Mutations in a helical minibinder against an archaeal PKD/Chitinase domain-containing protein

The starting design is an 84-residue helical minibinder with no reliably predicted position on its target, a PKD/Chitinase domain-containing protein from a Nitrososphaerota archaeon. The target sequence may represent just one domain. All structures, and all effects at the interface, are computed rather than measured.

Target: MVSRPTPTPTPTAPIANAGPNQVVSRGSLVSLDGSRSFDPDGDRIISYSWVQTSGTPVTLTGANTATPTFTAPTGATSLVFSLTVTDSTGAVSSPSTVTIIVS

Starting design: SELRDLLEQMAAIGRELFDELAANENADPAYLRRRADQFADLLDVMQRFLDKRDPDSPKVKMFKDLLETYRADHAVLVELIRNQ

Backbone model:
Amino acid sequence: MVSRPTPTPTPTAPIANAGPNQVVSRGSLVSLDGSRSFDPDGDRIISYSWVQTSGTPVTLTGANTATPTFTAPTGATSLVFSLTVTDSTGAVSSPSTVTIIVS
Amino acid sequence: SELRDLLEQMAAIGRELFDELAANENADPAYLRRRADQFADLLDVMQRFLDKRDPDSPKVKMFKDLLETYRADHAVLVELIRNQ
């Protein structure tokens, strides 16, 4: 008979939180907010990785920080960004996405 | 965990719906609305699960913050579907 193992806490990847979707003005300075990303086990988030996955390319300032910024395009469009975060154990989150609607 | 499974389901539905709307090519509007309703149902399940736990738990507070982000996402999703 195999002894019943005590459930070992499953190593838990951090949870990325790319912040809520936004509606912003053309040409405005936009800030994304990944600071609500967290690790359910309490491990520290040590890195942020933002990439744009859709829409007219913009330049992210601080794409490796919790709060990157960019200037919204001058035409109406929508932009999609993806955030992954890495905790102090080296675990990487699933992506979290956010849509920015430029109107 | 049960919470992580709920989050993965919500994330999958959300990505599907926003991708379809961003592509400006829509499936049946009734299908989009049904998937948005599934997203809302999962929000309700997650809310009820969290309501049964210690409200002062730091972990519970963190999941409630994430739930609020998804609630905001659902509101945007509903508006985008309506404006098609």
């Amino acid at each position: 008979m195999v002894s019943r193992p005590t459930p070992t806490p499953t190593p838990t990847a951090p949870i990325a939180n790319a912040g809520p979707n936004q509606v912003v003005s053309r040409g405005s300075l936009v800030s994304l907010d990944g600071s609500r990303s967290f690790d359910p086990d309490g491990d520290r988030i040590i890195s942020y990785s933002w990439v744009q996955t859709s829409g007219t390319p913009v330049t992210l300032t601080g794409a490796n920080t919790a709060t990157p910024t960019f200037t919204a395009p001058t035409g109406a469009t929508s932009l999609v960004f993806s955030l992954t975060v890495t905790d102090s154990t080296g675990a990487v989150s699933s992506p979290s996405t956010v849509t920015i609607i430029v109107s | 965990s049960e919470l992580r499974d709920l989050l993965e389901q919500m994330a999958a539905i959300g990505r599907e719906l926003f991708d379809e709307l961003a592509a400006n090519e829509n499936a049946d509007p009734a299908y989009l609305r049904r998937r948005a309703d599934q997203f809302a149902d999962l929000l309700d399940v997650m809310q009820r699960f969290l309501d049964k736990r210690d409200p002062d738990s730091p972990k519970v507070k963190m999941f409630k913050d994430l739930l609020e982000t998804y609630r905001a996402d659902h509101a945007v999703l509903v508006e985008l579907i309506r404006n098609q």

Each round mutates the running best, initially the starting design, and is compared with it. Mutations carry forward only when they give a predicted gain.

Round 1. K59→R exchanges one positive side chain for another in binder helix 3, where K59 has no assignable contacts. Predicted binding is essentially unchanged. The binder's position remains uncertain, so this conservative swap reveals little about the site.

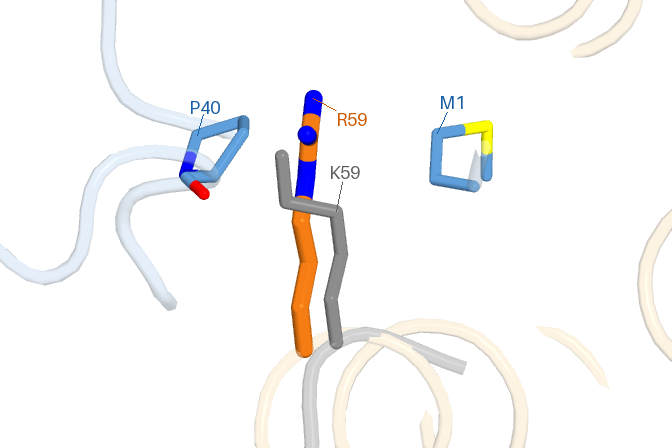
K59→R near target M1 and P40, with the old side chain in gray, the new one in orange and target residues in blue. Dashes in these pictures mark polar contacts in a single prediction; the text counts only contacts that most of the models share.

Round 2. D73→Y + L80→M alters two helix 3 residues, neither with a known partner on the target. The pair is predicted to diminish binding. It trades an acid for an aromatic ring and a branched side chain for a flexible one, but there is no dependable interface to explain the result.

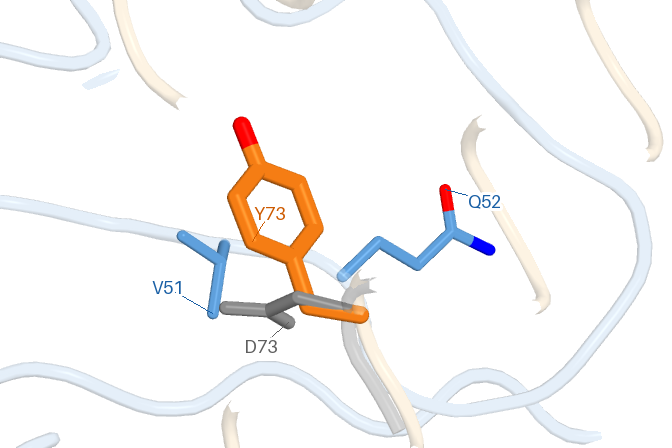
D73→Y near target V51 and Q52, with the old binder laid onto the new pose.

Round 3. D73→E + L80→K revisits those two unplaced residues, lengthening the acid and putting a charge in place of leucine. The result is a predicted loss. The binder still has no settled position, and neither mutation can be singled out.

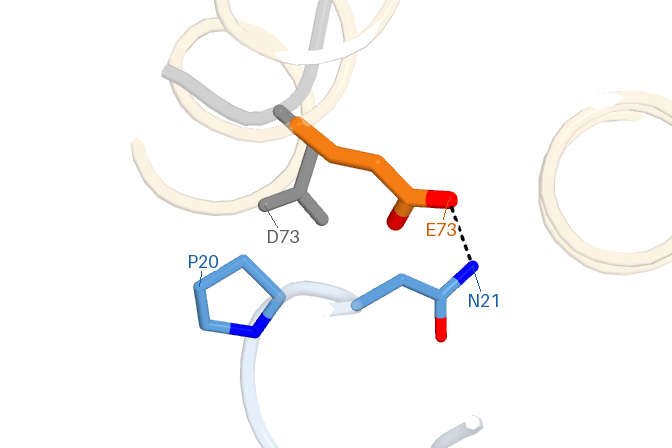
D73→E near target P20 and N21, with the old binder superimposed on the new pose.

Round 4. F63→Y + V76→F enlarges two hydrophobic helix 3 residues whose contacts are undefined. Predicted binding stays about level. The added hydroxyl and ring leave the placement unresolved, so this says little about what a docked binder would tolerate.

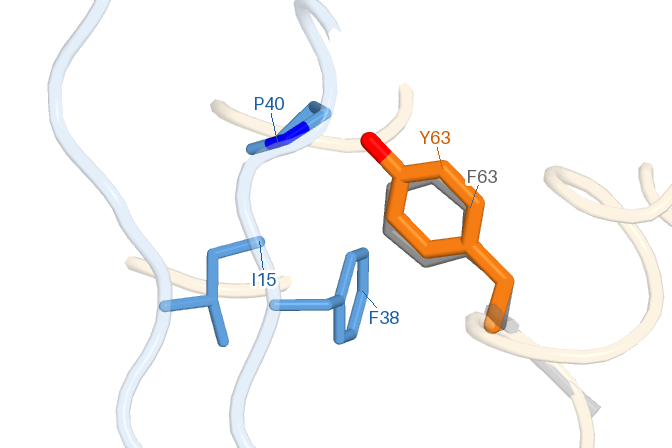
F63→Y with target I15, F38 and P40.

Round 5. L7→I + D19→G changes two helix 1 residues, again without established contacts. Together they are predicted to boost binding, and this design becomes the running best. The binder now has a defined position, with helices 1 and 3 against the target. Yet I7 only grazes target I15, and G19 makes no persistent contact. The benefit may be indirect, perhaps through how helix 1 sits, and cannot be assigned to either mutation alone.

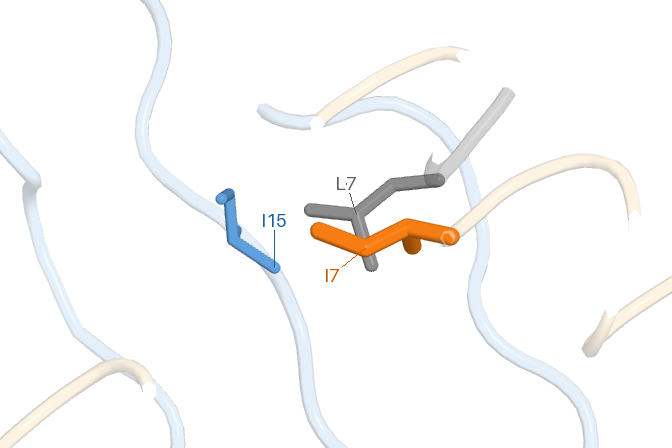
L7→I beside target I15.

Round 6. R4→F + D65→W replaces two charged residues with aromatics. In helix 1, R4 hydrogen-bonds to the backbone of target A13 and lies against I15; in helix 3, D65 rests against target R36. A large predicted loss follows, and the binder can no longer be placed reliably. Phenylalanine cannot supply arginine's hydrogen bond, and tryptophan removes a negative charge beside R36; either could contribute.

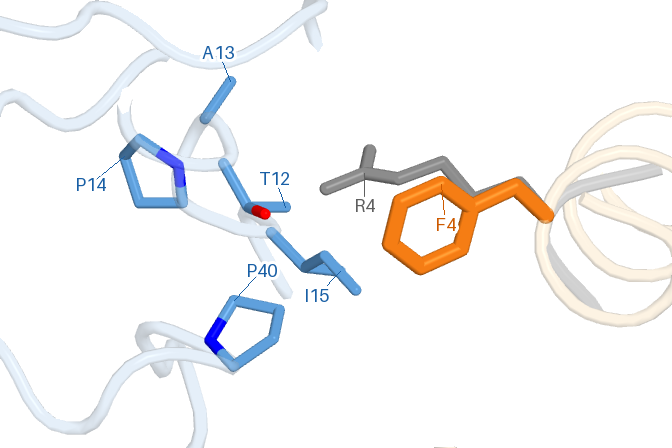
R4→F with target T12, A13, P14, I15 and P40.

Round 7. K59→R is tried in the docked binder, where K59 leans on target P40. There is no appreciable predicted change. R59 keeps that contact and adds a hydrogen bond to the P40 backbone. An exposed hydrogen bond may be worth little because it replaces one to water.

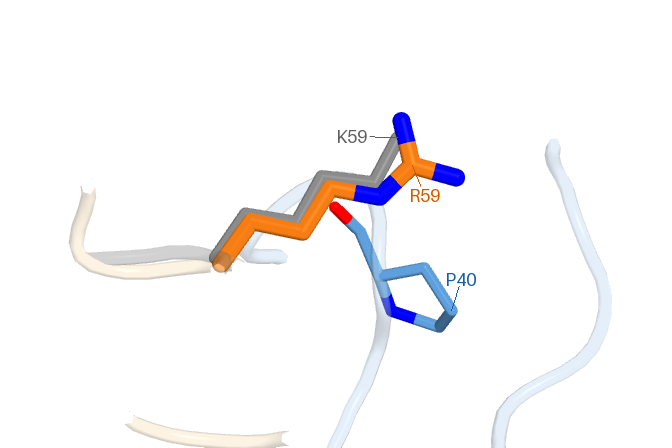
K59→R beside target P40.

Round 8. F63→M + E68→T changes two helix 3 residues: F63 nestles among target I15, F38 and P40, while E68 has no lasting contact. The pair is predicted to diminish binding sharply, and the docking becomes uncertain. Losing the ring from a hydrophobic patch is a plausible cause, although threonine also suits a helix less well than glutamate.

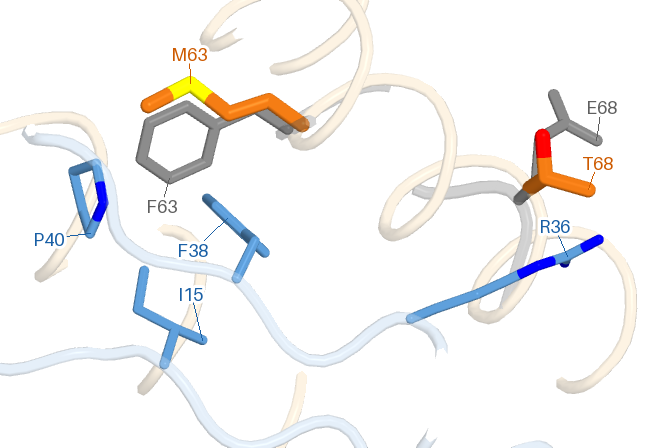
F63→M + E68→T with target I15, R36, F38 and P40.

Round 9. F63→I changes only the ring that spans target I15, F38 and P40. This gives a predicted loss. I63 retains only the F38 contact, and although binder I7 now presses against I15, it does not make up the difference. A short, branched side chain apparently cannot cover the patch as phenylalanine does.

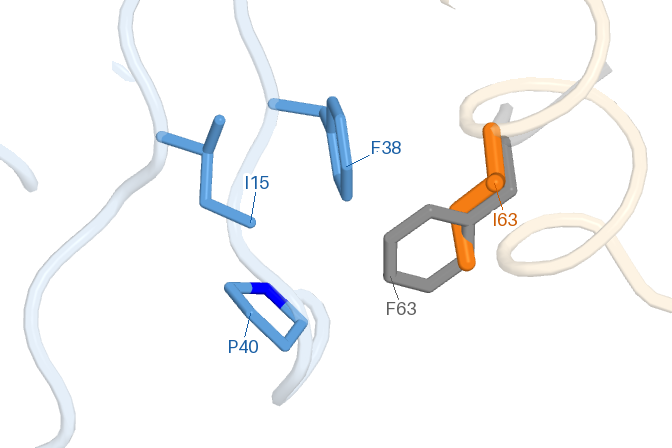
F63→I with target I15, F38 and P40.

Round 10. F63→M + T69→Q replaces the same ring along with helix 3 residue T69, which hydrogen-bonds to target N17 and fits against N17, G19 and P20. Predicted binding falls, and no reliable placement remains. Glutamine can still form hydrogen bonds but may be too long for this close approach. Its effect cannot be separated from that of F63→M.

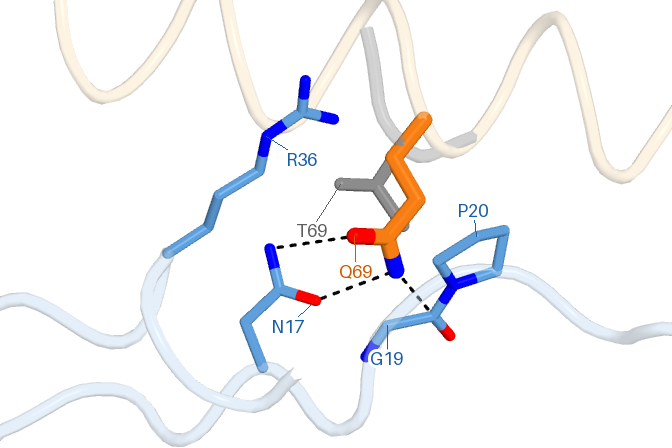
T69→Q with target N17, G19, P20 and R36.

Round 11. A22→V + D65→E enlarges A22, which touches target I101 from helix 1, and D65, which lies against target R36. The combination is predicted to diminish binding. V22 still meets I101, binder L80 joins it there, and E65 forms a salt bridge and, through its backbone, a hydrogen bond with R36. These added contacts do not explain the loss, and they show that a busier interface need not be a better one.

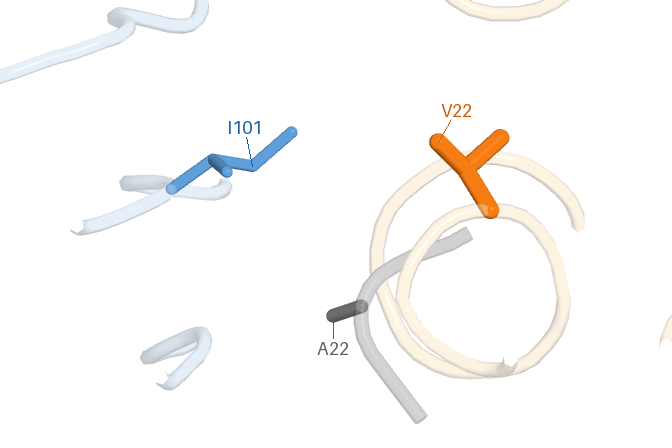
A22→V beside target I101, with the old binder laid onto the new pose.

Round 12. A22→G + T69→A trims the methyl group that meets target I101 and the threonine that engages target N17, G19 and P20. The predicted loss is large, and the binder's position is again unresolved. Alanine lacks the hydroxyl needed for the N17 hydrogen bond, while glycine may loosen helix 1. This round alone cannot tell the two effects apart.

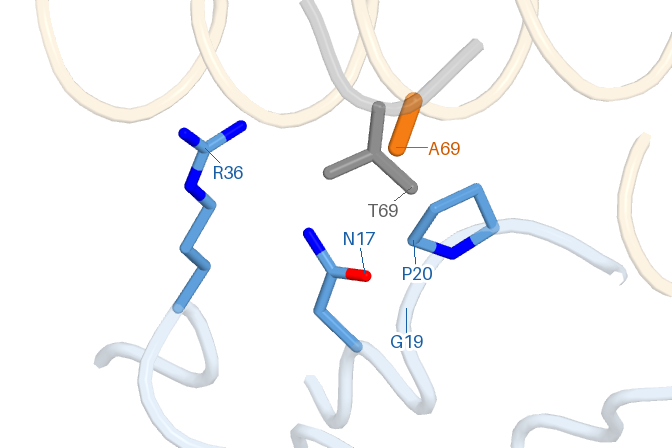
T69→A with target N17, G19, P20 and R36.

Round 13. E68→D + D73→N shortens E68, which has no regular partner, and neutralizes D73, which hydrogen-bonds to both the backbone and side chain of target N21. Predicted binding holds steady. D68 stays clear of the target, while N73 preserves both hydrogen bonds and sits snugly against N21. This suggests that position 73 needs hydrogen bonding more than negative charge.

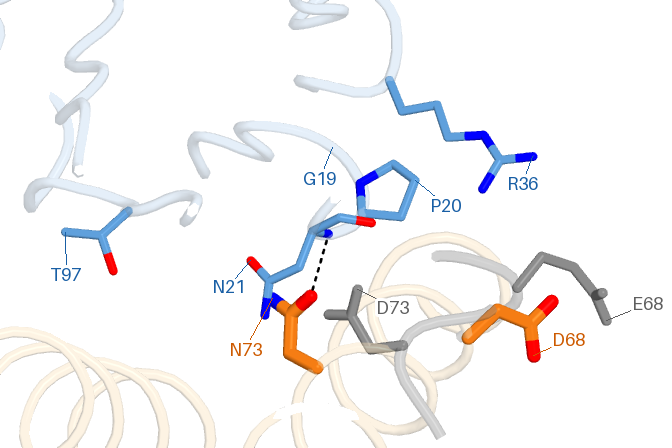
D73→N + E68→D with target G19, P20, N21, R36 and T97.

Round 14. L66→N puts an amide in place of a helix 3 leucine that lies against target N17 and F38. It is predicted to boost binding substantially, and the design becomes the running best. N66 keeps the F38 contact, hydrogen-bonds to the backbone of target R36, and bonds to N17 through its own backbone. Nearby, the backbone of binder D65 gains a hydrogen bond to R36, and binder A72 settles against target P20. Asparagine probably satisfies polar groups that leucine merely covered, allowing helix 3 to seat more closely.

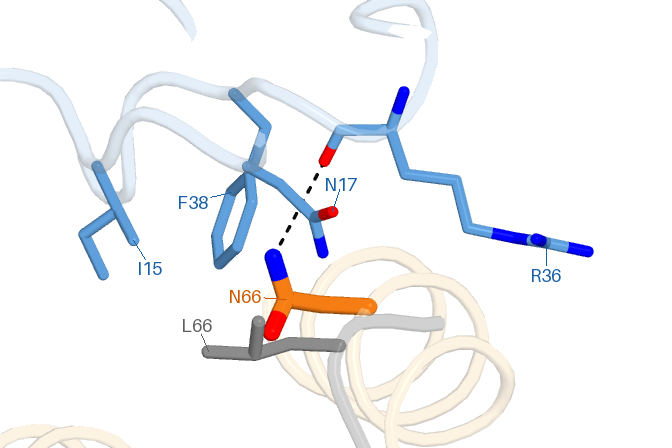
L66→N with target I15, N17, R36 and F38.

Round 15. A22→G + K59→R changes the residues touching target I101 and P40, respectively. The pair is about neutral for predicted binding. The backbone of G22 hydrogen-bonds to target S78, and R59 only brushes P40. Since glycine is tolerated here, T69→A looks the likelier cause of the loss in round 12, although that design lacked N66.

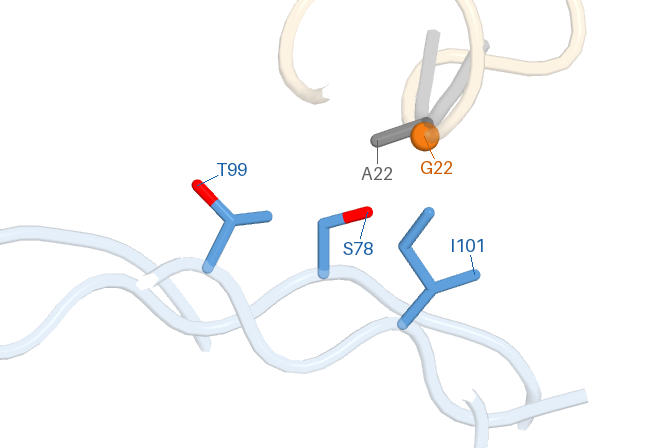
A22→G with target S78, T99 and I101.

Round 16. R4→L + M62→I replaces the arginine that engages target A13 and I15, and a helix 3 methionine resting on target F38. Predicted binding drops steeply. L4 touches I15 and P40 but has no hydrogen bond to A13, while I62 still meets F38. Binder F63 loses contact with I15, and N66 now bonds to N17 through its side chain instead of its backbone. The missing A13 bond may let the binder shift, though branching at position 62 could also disturb the fit.

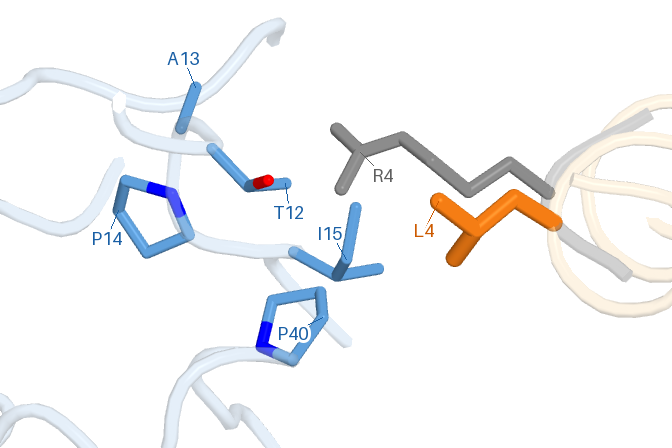
R4→L with target T12, A13, P14, I15 and P40.

Round 17. K59→A + E68→K removes the long side chain against target P40 and reverses the charge of E68, which now lightly touches target R36. The outcome is a large predicted loss, with no dependable docking. Alanine probably cannot reach P40, and K68 may repel R36, but neither mutation is tested alone.

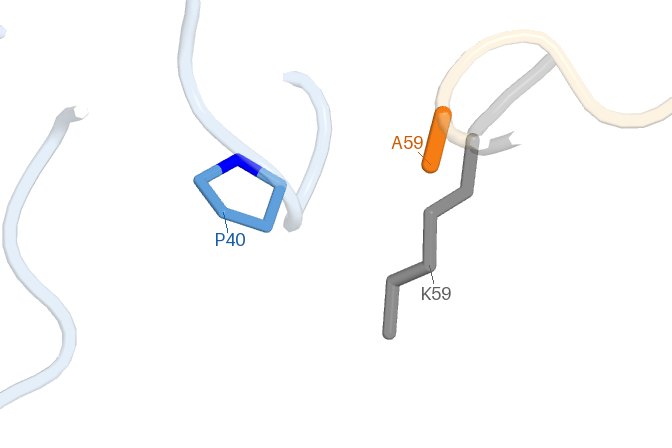
K59→A beside target P40.

Round 18. R4→W changes only the arginine that bonds to the backbone of target A13 and lies along I15. It is predicted to diminish binding greatly, leaving the binder without a defined position. Together with the phenylalanine and leucine variants, this suggests that hydrophobic bulk cannot replace a long, flexible hydrogen-bond donor here.

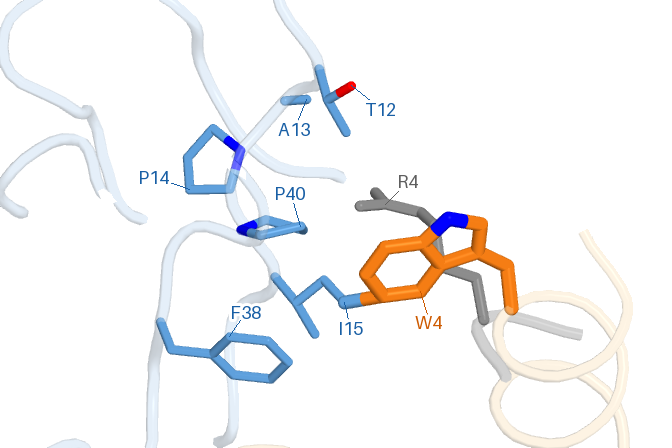
R4→W with target T12, A13, P14, I15, F38 and P40.

The best design overall is that of round 14, carrying L7→I + D19→G + L66→N. Its interface is confidently modelled, and it shows a large predicted gain over the start.

Final design: SELRDLIEQMAAIGRELFGELAANENADPAYLRRRADQFADLLDVMQRFLDKRDPDSPKVKMFKDNLETYRADHAVLVELIRNQ

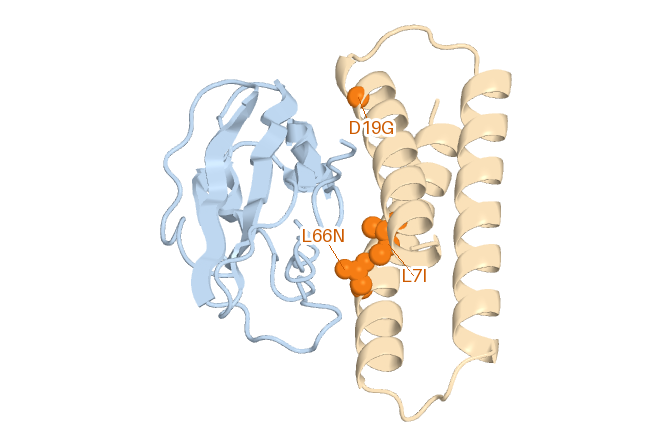
The final complex, with the target in pale blue, the binder in pale orange and side chains that differ from the start as orange spheres.

The predictions favor a binder that lays helix 3 along the target's loops, with helix 1 alongside. The hydrophobic patch of target I15, F38 and P40 suits an aromatic ring at binder position 63, flanked by M62 and a long lysine or arginine at 59. Around it, the favored side chains are hydrogen-bonding: arginine at 4 for the A13 backbone, asparagine at 66 between N17 and R36, and aspartate or asparagine at 73 for N21. Threonine at 69 for N17 and aspartate at 65 for a salt bridge with R36 are also favored, though both are varied only in pairs. On the target's strands, binder F18 meets T99, A22 meets I101 and L80 meets V23, and a small residue appears sufficient at 22. I7 and G19 are best retained together.

The predictions disfavor hydrophobic replacements for R4, removal of the ring at 63, and leucine at the polar site around 66. Less certainly, they argue against replacing T69, enlarging 22 and 65 together, and combining a short side chain at 59 with a positive charge at 68.